The target was a HEAT repeat domain-containing protein from Streptomycetaceae: MPWRCIEAAGEPGDPDTLRAALHWFGLRRRGPLERLTPLAAHPDPTVRRELVRAVQGWSTPGVADLLDGLAADPHPDVREAVADVRAL

The starting binder was a nanobody: QVQLQESGGGLVQAGGSLRLSCVASGRSISTDIMVWFRQAPGKERKFVAAIEGSDTYYAESVKGRFTISRDNAKNTVHLQMNSLKPEDTAVYYCHSEDEEYDEGYWGKGTQVTVSS

Predicted starting complex, target first:
């Protein structure tokens, strides 16, 4: 699990490190949603966008609520990513 | 029990190339996520590149210039660094994530210095 990479990222978390960890969670189609949900508040929109892509297709409870919040994200790339994963 | 040792650092002029190696001992790293981080003086440790199996991921600042690869027969991960810039100057650390046992290990680092 690339979870230790997220912990190594610090606070609020280095964007490159977080995107790398989210990439691997997306490939595995599972991950610690409770630890990932706070990334919806990350200041870097590329991290929030990657969060949307990472949880695509997960059946974990809470993903729908997470995507609902990100559908209203102030950044258009994040909103577009939500629309893309929901069109599938 | 897993020990990681980086090598291949040094002084190089801007535009040059270096190849870093990270040799593991104690067990096979063939199923680990292997990661390179770097740390400039007075700065936080930052992600550079990662590999698991054939899947790779790069920091935006190094895409197209750096290539991560793995040689499972030698229990080794490499970082090929091309078109080096002064902002690449840092100590480079190798890191392994063992998915099966949920363990992580760090090397001691190797210094890369890029002069203008």

The site was largely helical. It offered an acidic patch at Asp14 and Asp16, a mostly hydrophobic stretch through Ala20, His23, Trp24 and Leu27, and positive charge at Arg4, Arg28 and Arg30.

All structures and binding outcomes here were computed, and none was measured. Nanobody residues are numbered sequentially, not by an antibody scheme. Each candidate was built on the running best, and its mutations were carried forward only where stated.

## Candidate 1: A59R and E103R

Arginines replaced Ala59 in CDR2 and Glu103 in CDR3 of the starting binder, which had no reliable pose to show contacts. As a result of A59R and E103R, predicted affinity increased, and this became the running best. Arg59 formed salt bridges with target Asp14 and Asp16, while Arg103 found no consistent partner. Charge pairing at 59 was the likelier cause, though this candidate could not separate the two.

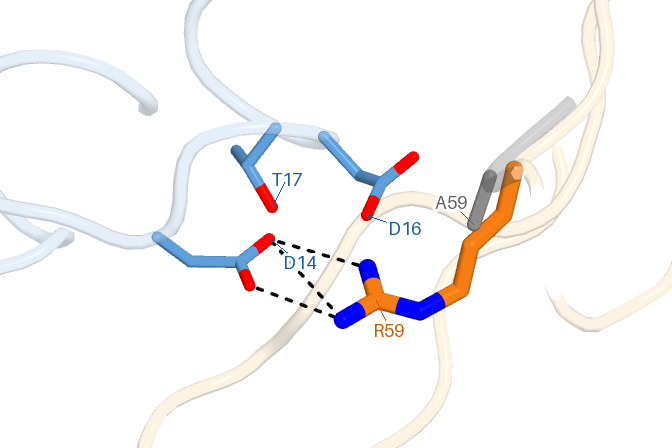
A59R beside target Asp14, Asp16 and Thr17, with the old side chain gray, the new one orange and target residues blue. Dashes in these pictures mark polar contacts in a single prediction; the text counts only contacts that most of the models share.

## Candidate 2: S28T and Y57E

The binder's Ser28, in CDR1, had no lasting contact, whereas Tyr57, in CDR2, lay against target Arg19, Ala20 and His23. The prediction for S28T with Y57E was strongly affinity-reducing. No dependable pose emerged, plausibly because a charged glutamate could not replace the ring's broad packing surface.

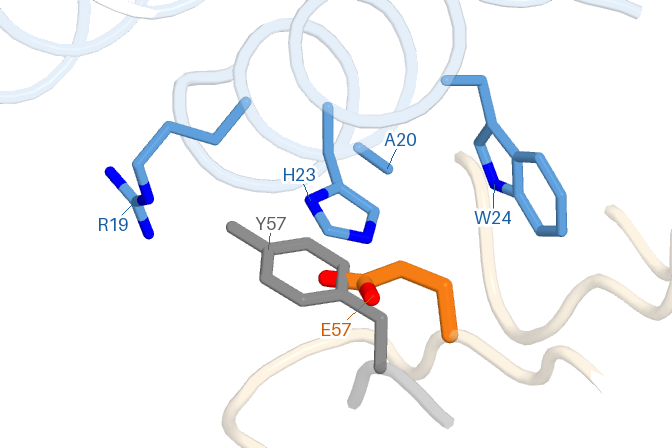
Y57E beside target Arg19, Ala20, His23 and Trp24.

## Candidate 3: R59H and D98N

Arg59 paired with the target's acidic patch, and Asp98 in CDR3 grazed target Arg28. When R59H and D98N went into the binder, predicted affinity fell. The pose became uncertain. Histidine, shorter and mostly uncharged, probably could not sustain the salt bridges, though D98N may have contributed.

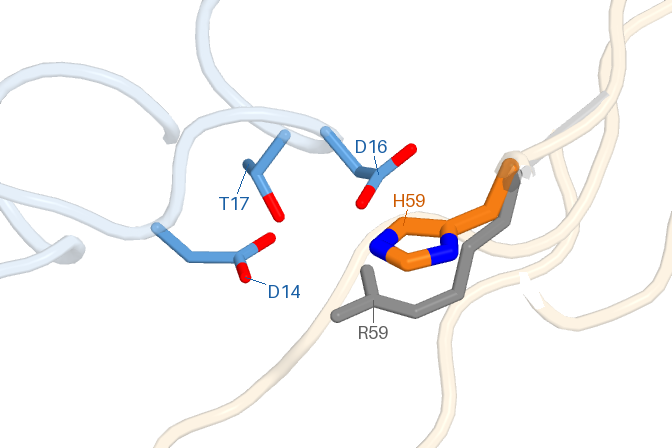
R59H overlaid on the earlier pose, near target Asp14, Asp16 and Thr17.

## Candidate 4: Y57L and E97M

Tyr57 covered target Arg19, Ala20 and His23, while Glu97 in CDR3 touched target Met1 and Pro2 and hydrogen-bonded to the Met1 backbone. With Y57L and E97M, binding dropped, per the model. Leu57 kept Ala20 and His23 but lost Arg19, and Met97 rested on target Cys5 without the hydrogen bond. Either loss could have mattered.

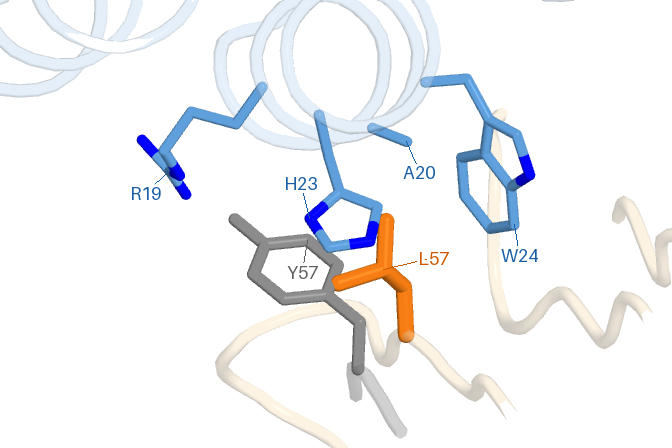
Y57L beside target Arg19, Ala20, His23 and Trp24.

## Candidate 5: E99D

Glu99 in CDR3 hydrogen-bonded through its backbone to target Arg28. E99D, when placed in the running best, left predicted binding about where it was. Asp99 only brushed target Arg28 and Arg30, suggesting that the hydrogen bond was dispensable.

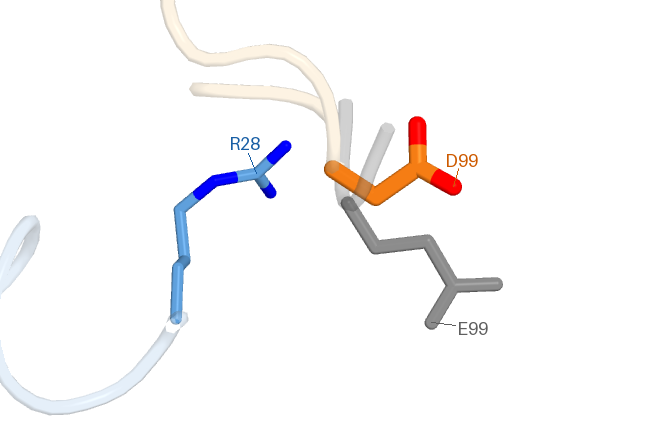
E99D beside target Arg28.

## Candidate 6: Y57F and R59Y

These mutations removed the hydroxyl from Tyr57, by target Arg19, Ala20 and His23, and the charge facing the acidic patch. As a result of Y57F and R59Y, predicted affinity decreased sharply. The binder could not be placed reliably. Lost salt bridges seemed the likelier cause, since phenylalanine kept the ring.

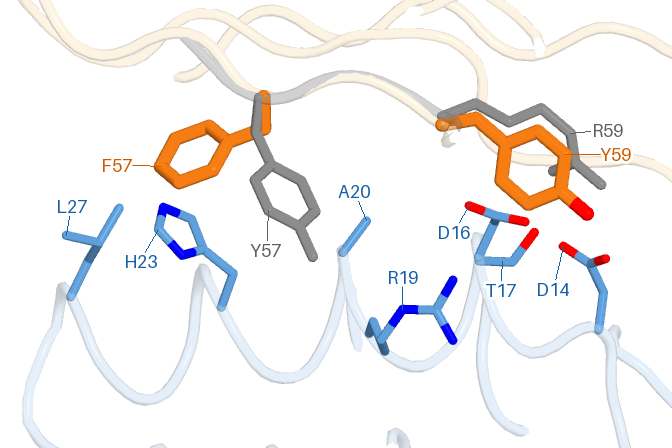
Y57F and R59Y overlaid on the earlier pose, near target Asp14, Asp16, Arg19, Ala20 and His23.

## Candidate 7: A50L

Ala50 in CDR2 sat against target Trp24. The prediction for A50L was roughly affinity-neutral. Leu50 skimmed target Ala20, and the binder's Asp55 lost a hydrogen bond to target His23. The extra bulk apparently found little useful packing.

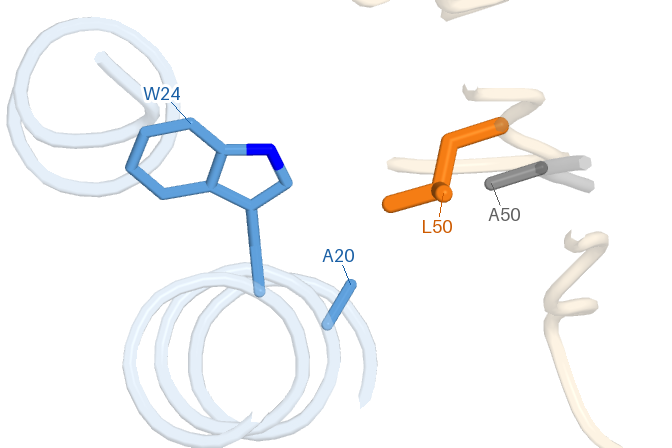
A50L beside target Ala20 and Trp24.

## Candidate 8: R59Y and Y101H

Arg59 held the acidic patch, while Tyr101 in CDR3 leaned on target Arg28 and hydrogen-bonded to the backbone of target Trp24. When R59Y and Y101H went in, predicted affinity fell steeply. No convincing pose remained, as with the previous pair containing R59Y, which pointed toward that shared mutation.

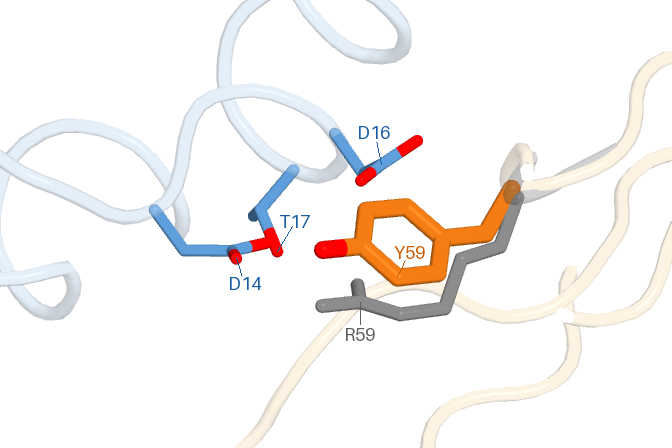
R59Y superimposed on the earlier pose, near target Asp14, Asp16 and Thr17.

## Candidate 9: E99S

Serine replaced Glu99, whose backbone bonded to target Arg28. With E99S, binding held roughly steady, per the model. Ser99 made only glancing contact with Arg28, so neither length nor negative charge seemed essential here.

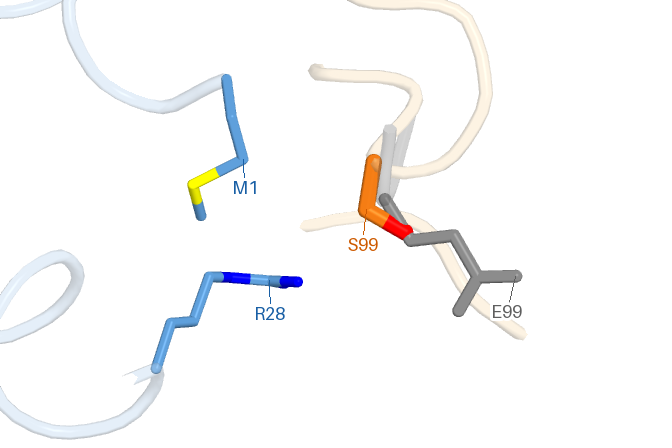
E99S near target Arg28, with the old binder overlaid on the new pose.

## Candidate 10: R59Q

Glutamine replaced Arg59, the partner of target Asp14 and Asp16. R59Q, when placed in the running best, shifted predicted binding very unfavorably. The pose was no longer well defined. Glutamine is polar but shorter and neutral, so hydrogen bonding alone apparently could not replace arginine's charge and reach.

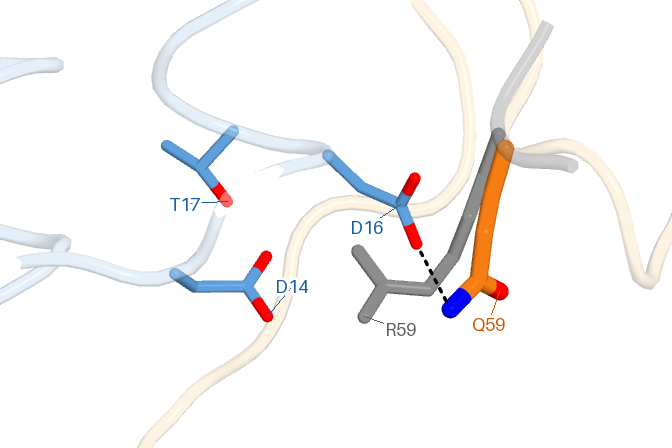
R59Q beside target Asp14, Asp16 and Thr17.

## Candidate 11: G104R

Gly104 in CDR3 had no persistent contact with the target. As a result of G104R, predicted affinity decreased, and no trustworthy pose was found. The contacts did not explain this, though the loop may have needed glycine's flexibility or small size.

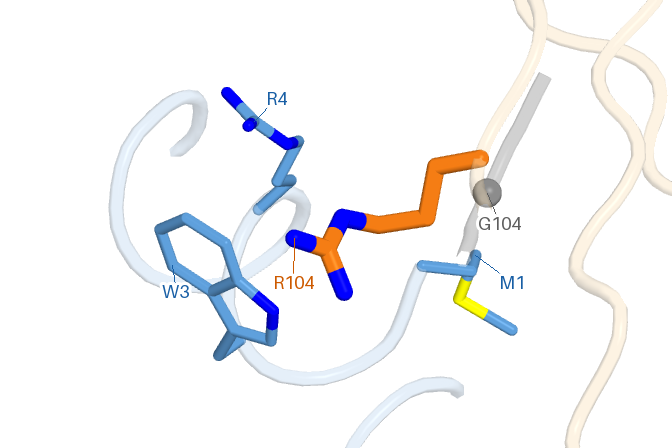
G104R near target Met1, Trp3 and Arg4.

## Candidate 12: I33L

Ile33 in CDR1 rested against target Trp24 and Arg28. The prediction for I33L was affinity-enhancing, and the mutation joined the running best. Leu33 kept only Trp24, but the binder's Tyr101 gained packing with target Pro2 and a hydrogen bond to Arg28. Moving the side chain's branch point may have let CDR3 settle more favorably.

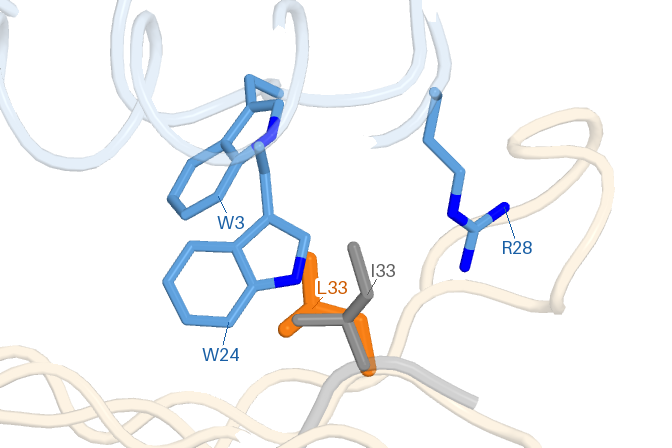
I33L beside target Trp3, Trp24 and Arg28.

## Candidate 13: Y101H

Tyr101 now touched target Pro2 and Arg28, hydrogen-bonding to the latter. When Y101H went in alone, predicted affinity roughly held. His101 made no stable contact, but Leu33 picked up Pro2, and Glu99 traded its backbone bond for salt bridges with target Arg28 and Arg30. These gains probably offset the loss.

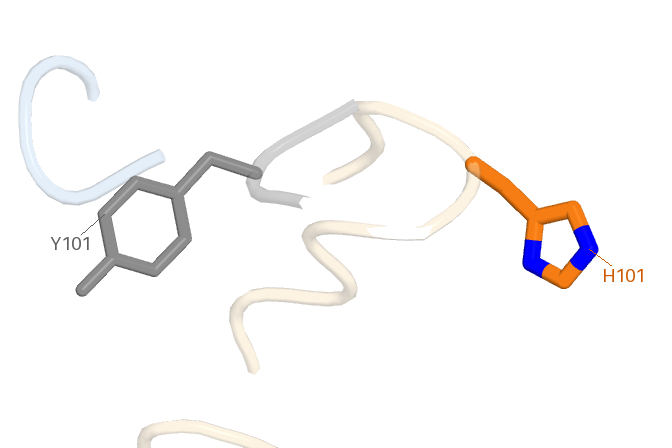
Y101H with the old binder overlaid on the new pose and no target residue close enough to draw.

## Candidate 14: R59Y

Arg59 still bridged to target Asp14 and Asp16. With R59Y alone, binding dropped sharply, per the model, and no reliable pose survived. A neutral ring evidently suited the acidic patch poorly, which could account for candidates 6 and 8 without their other mutations.

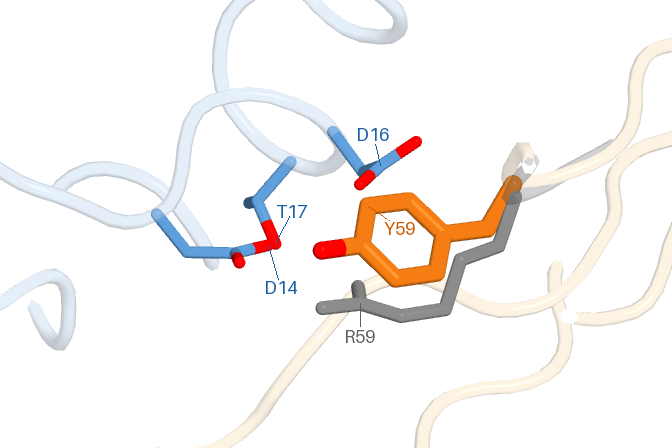
R59Y overlaid on the earlier pose, beside target Asp14, Asp16 and Thr17.

## Candidate 15: D55E

Asp55 in CDR2 touched only target Leu27. D55E, when placed in the running best, shifted predicted binding favorably and was carried forward. Glu55 kept Leu27, reached target Trp24 and hydrogen-bonded to target His23. With the charge unchanged, the added reach was the likely benefit.

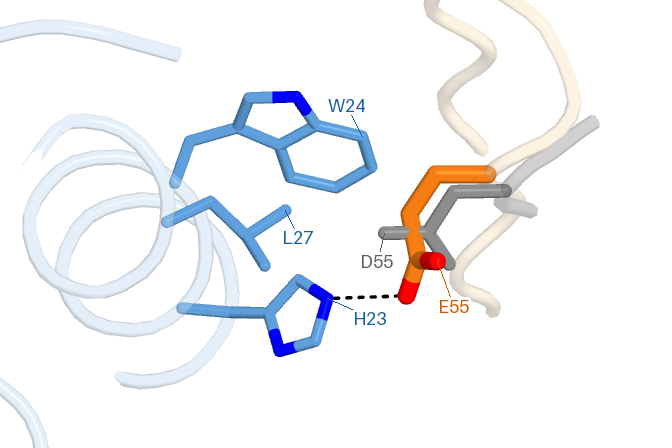
D55E beside target His23, Trp24 and Leu27.

## Candidate 16: L33V and R59N

Leu33 now lay against target Met1 and Trp24, and Arg59 remained on the acidic patch. As a result of L33V and R59N, predicted affinity decreased greatly. The binder's placement became uncertain. Short, neutral asparagine could form no salt bridges, and the smaller valine may also have cost packing.

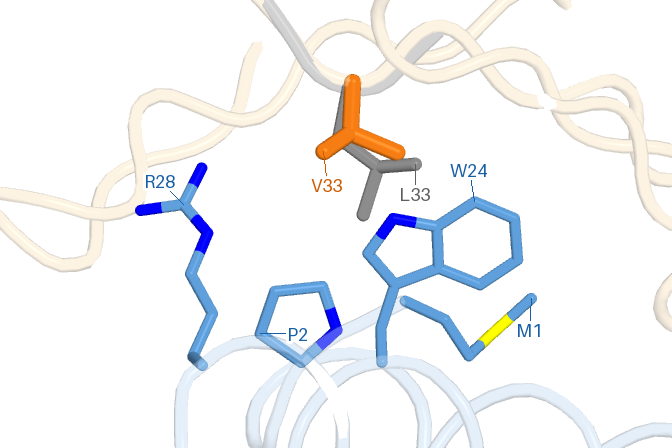
L33V overlaid on the earlier pose, near target Met1, Pro2, Trp24 and Arg28.

## Candidate 17: R59A

This mutation restored the original alanine in place of the arginine paired with target Asp14 and Asp16. The prediction for R59A was strongly affinity-reducing. Ala59 still touched Asp16, while the binder's Phe37 gained contact with target Ala8 and Glu97 bonded to the backbone of target Arg4. These apparently could not replace the salt bridges. Since Arg103 remained, the result supported Arg59 as the source of the first gain.

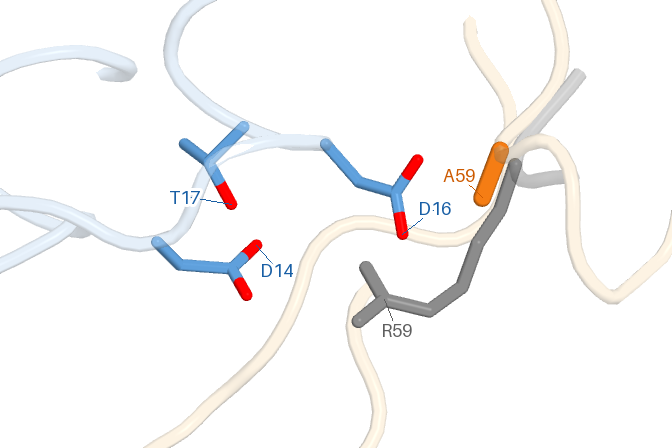
R59A beside target Asp14, Asp16 and Thr17.

## The resulting design

The best design was candidate 15, carrying I33L, D55E, A59R and E103R: QVQLQESGGGLVQAGGSLRLSCVASGRSISTDLMVWFRQAPGKERKFVAAIEGSETYYRESVKGRFTISRDNAKNTVHLQMNSLKPEDTAVYYCHSEDEEYDRGYWGKGTQVTVSS

Its predicted binding was far better than that of the start, with moderate confidence in the modelled interface.

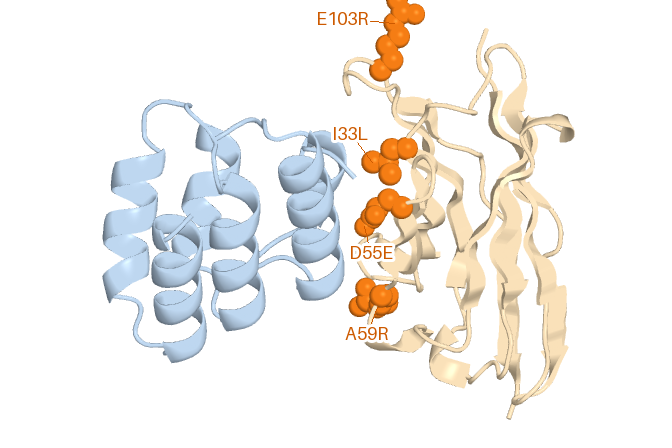
The whole final complex, with the target pale blue, the binder pale orange and side chains that differ from the start as orange spheres.

## What the target wanted

Above all, the predictions favored a long, positive side chain at binder position 59, where arginine met target Asp14 and Asp16. Around target His23 and Trp24, they favored leucine at 33, glutamate at 55 and probably an aromatic ring at 57, although Tyr57 was never mutated alone.

Acidic binder residues met the target's arginines in the final model: Glu52 with Arg28, Glu97 with Arg4 and Glu100 with Arg30. Framework aromatics added packing, with Phe47 over target Met1, Asp16, Thr17 and Ala20, and Phe37 and Trp106 on target Cys5. None of these was tested in isolation.

The substitutions tried singly at binder positions 50, 99 and 101 were tolerated without gain. The predictions argued against arginine in place of Gly104, more tentatively against removing the ring at 57, and most consistently against giving up Arg59.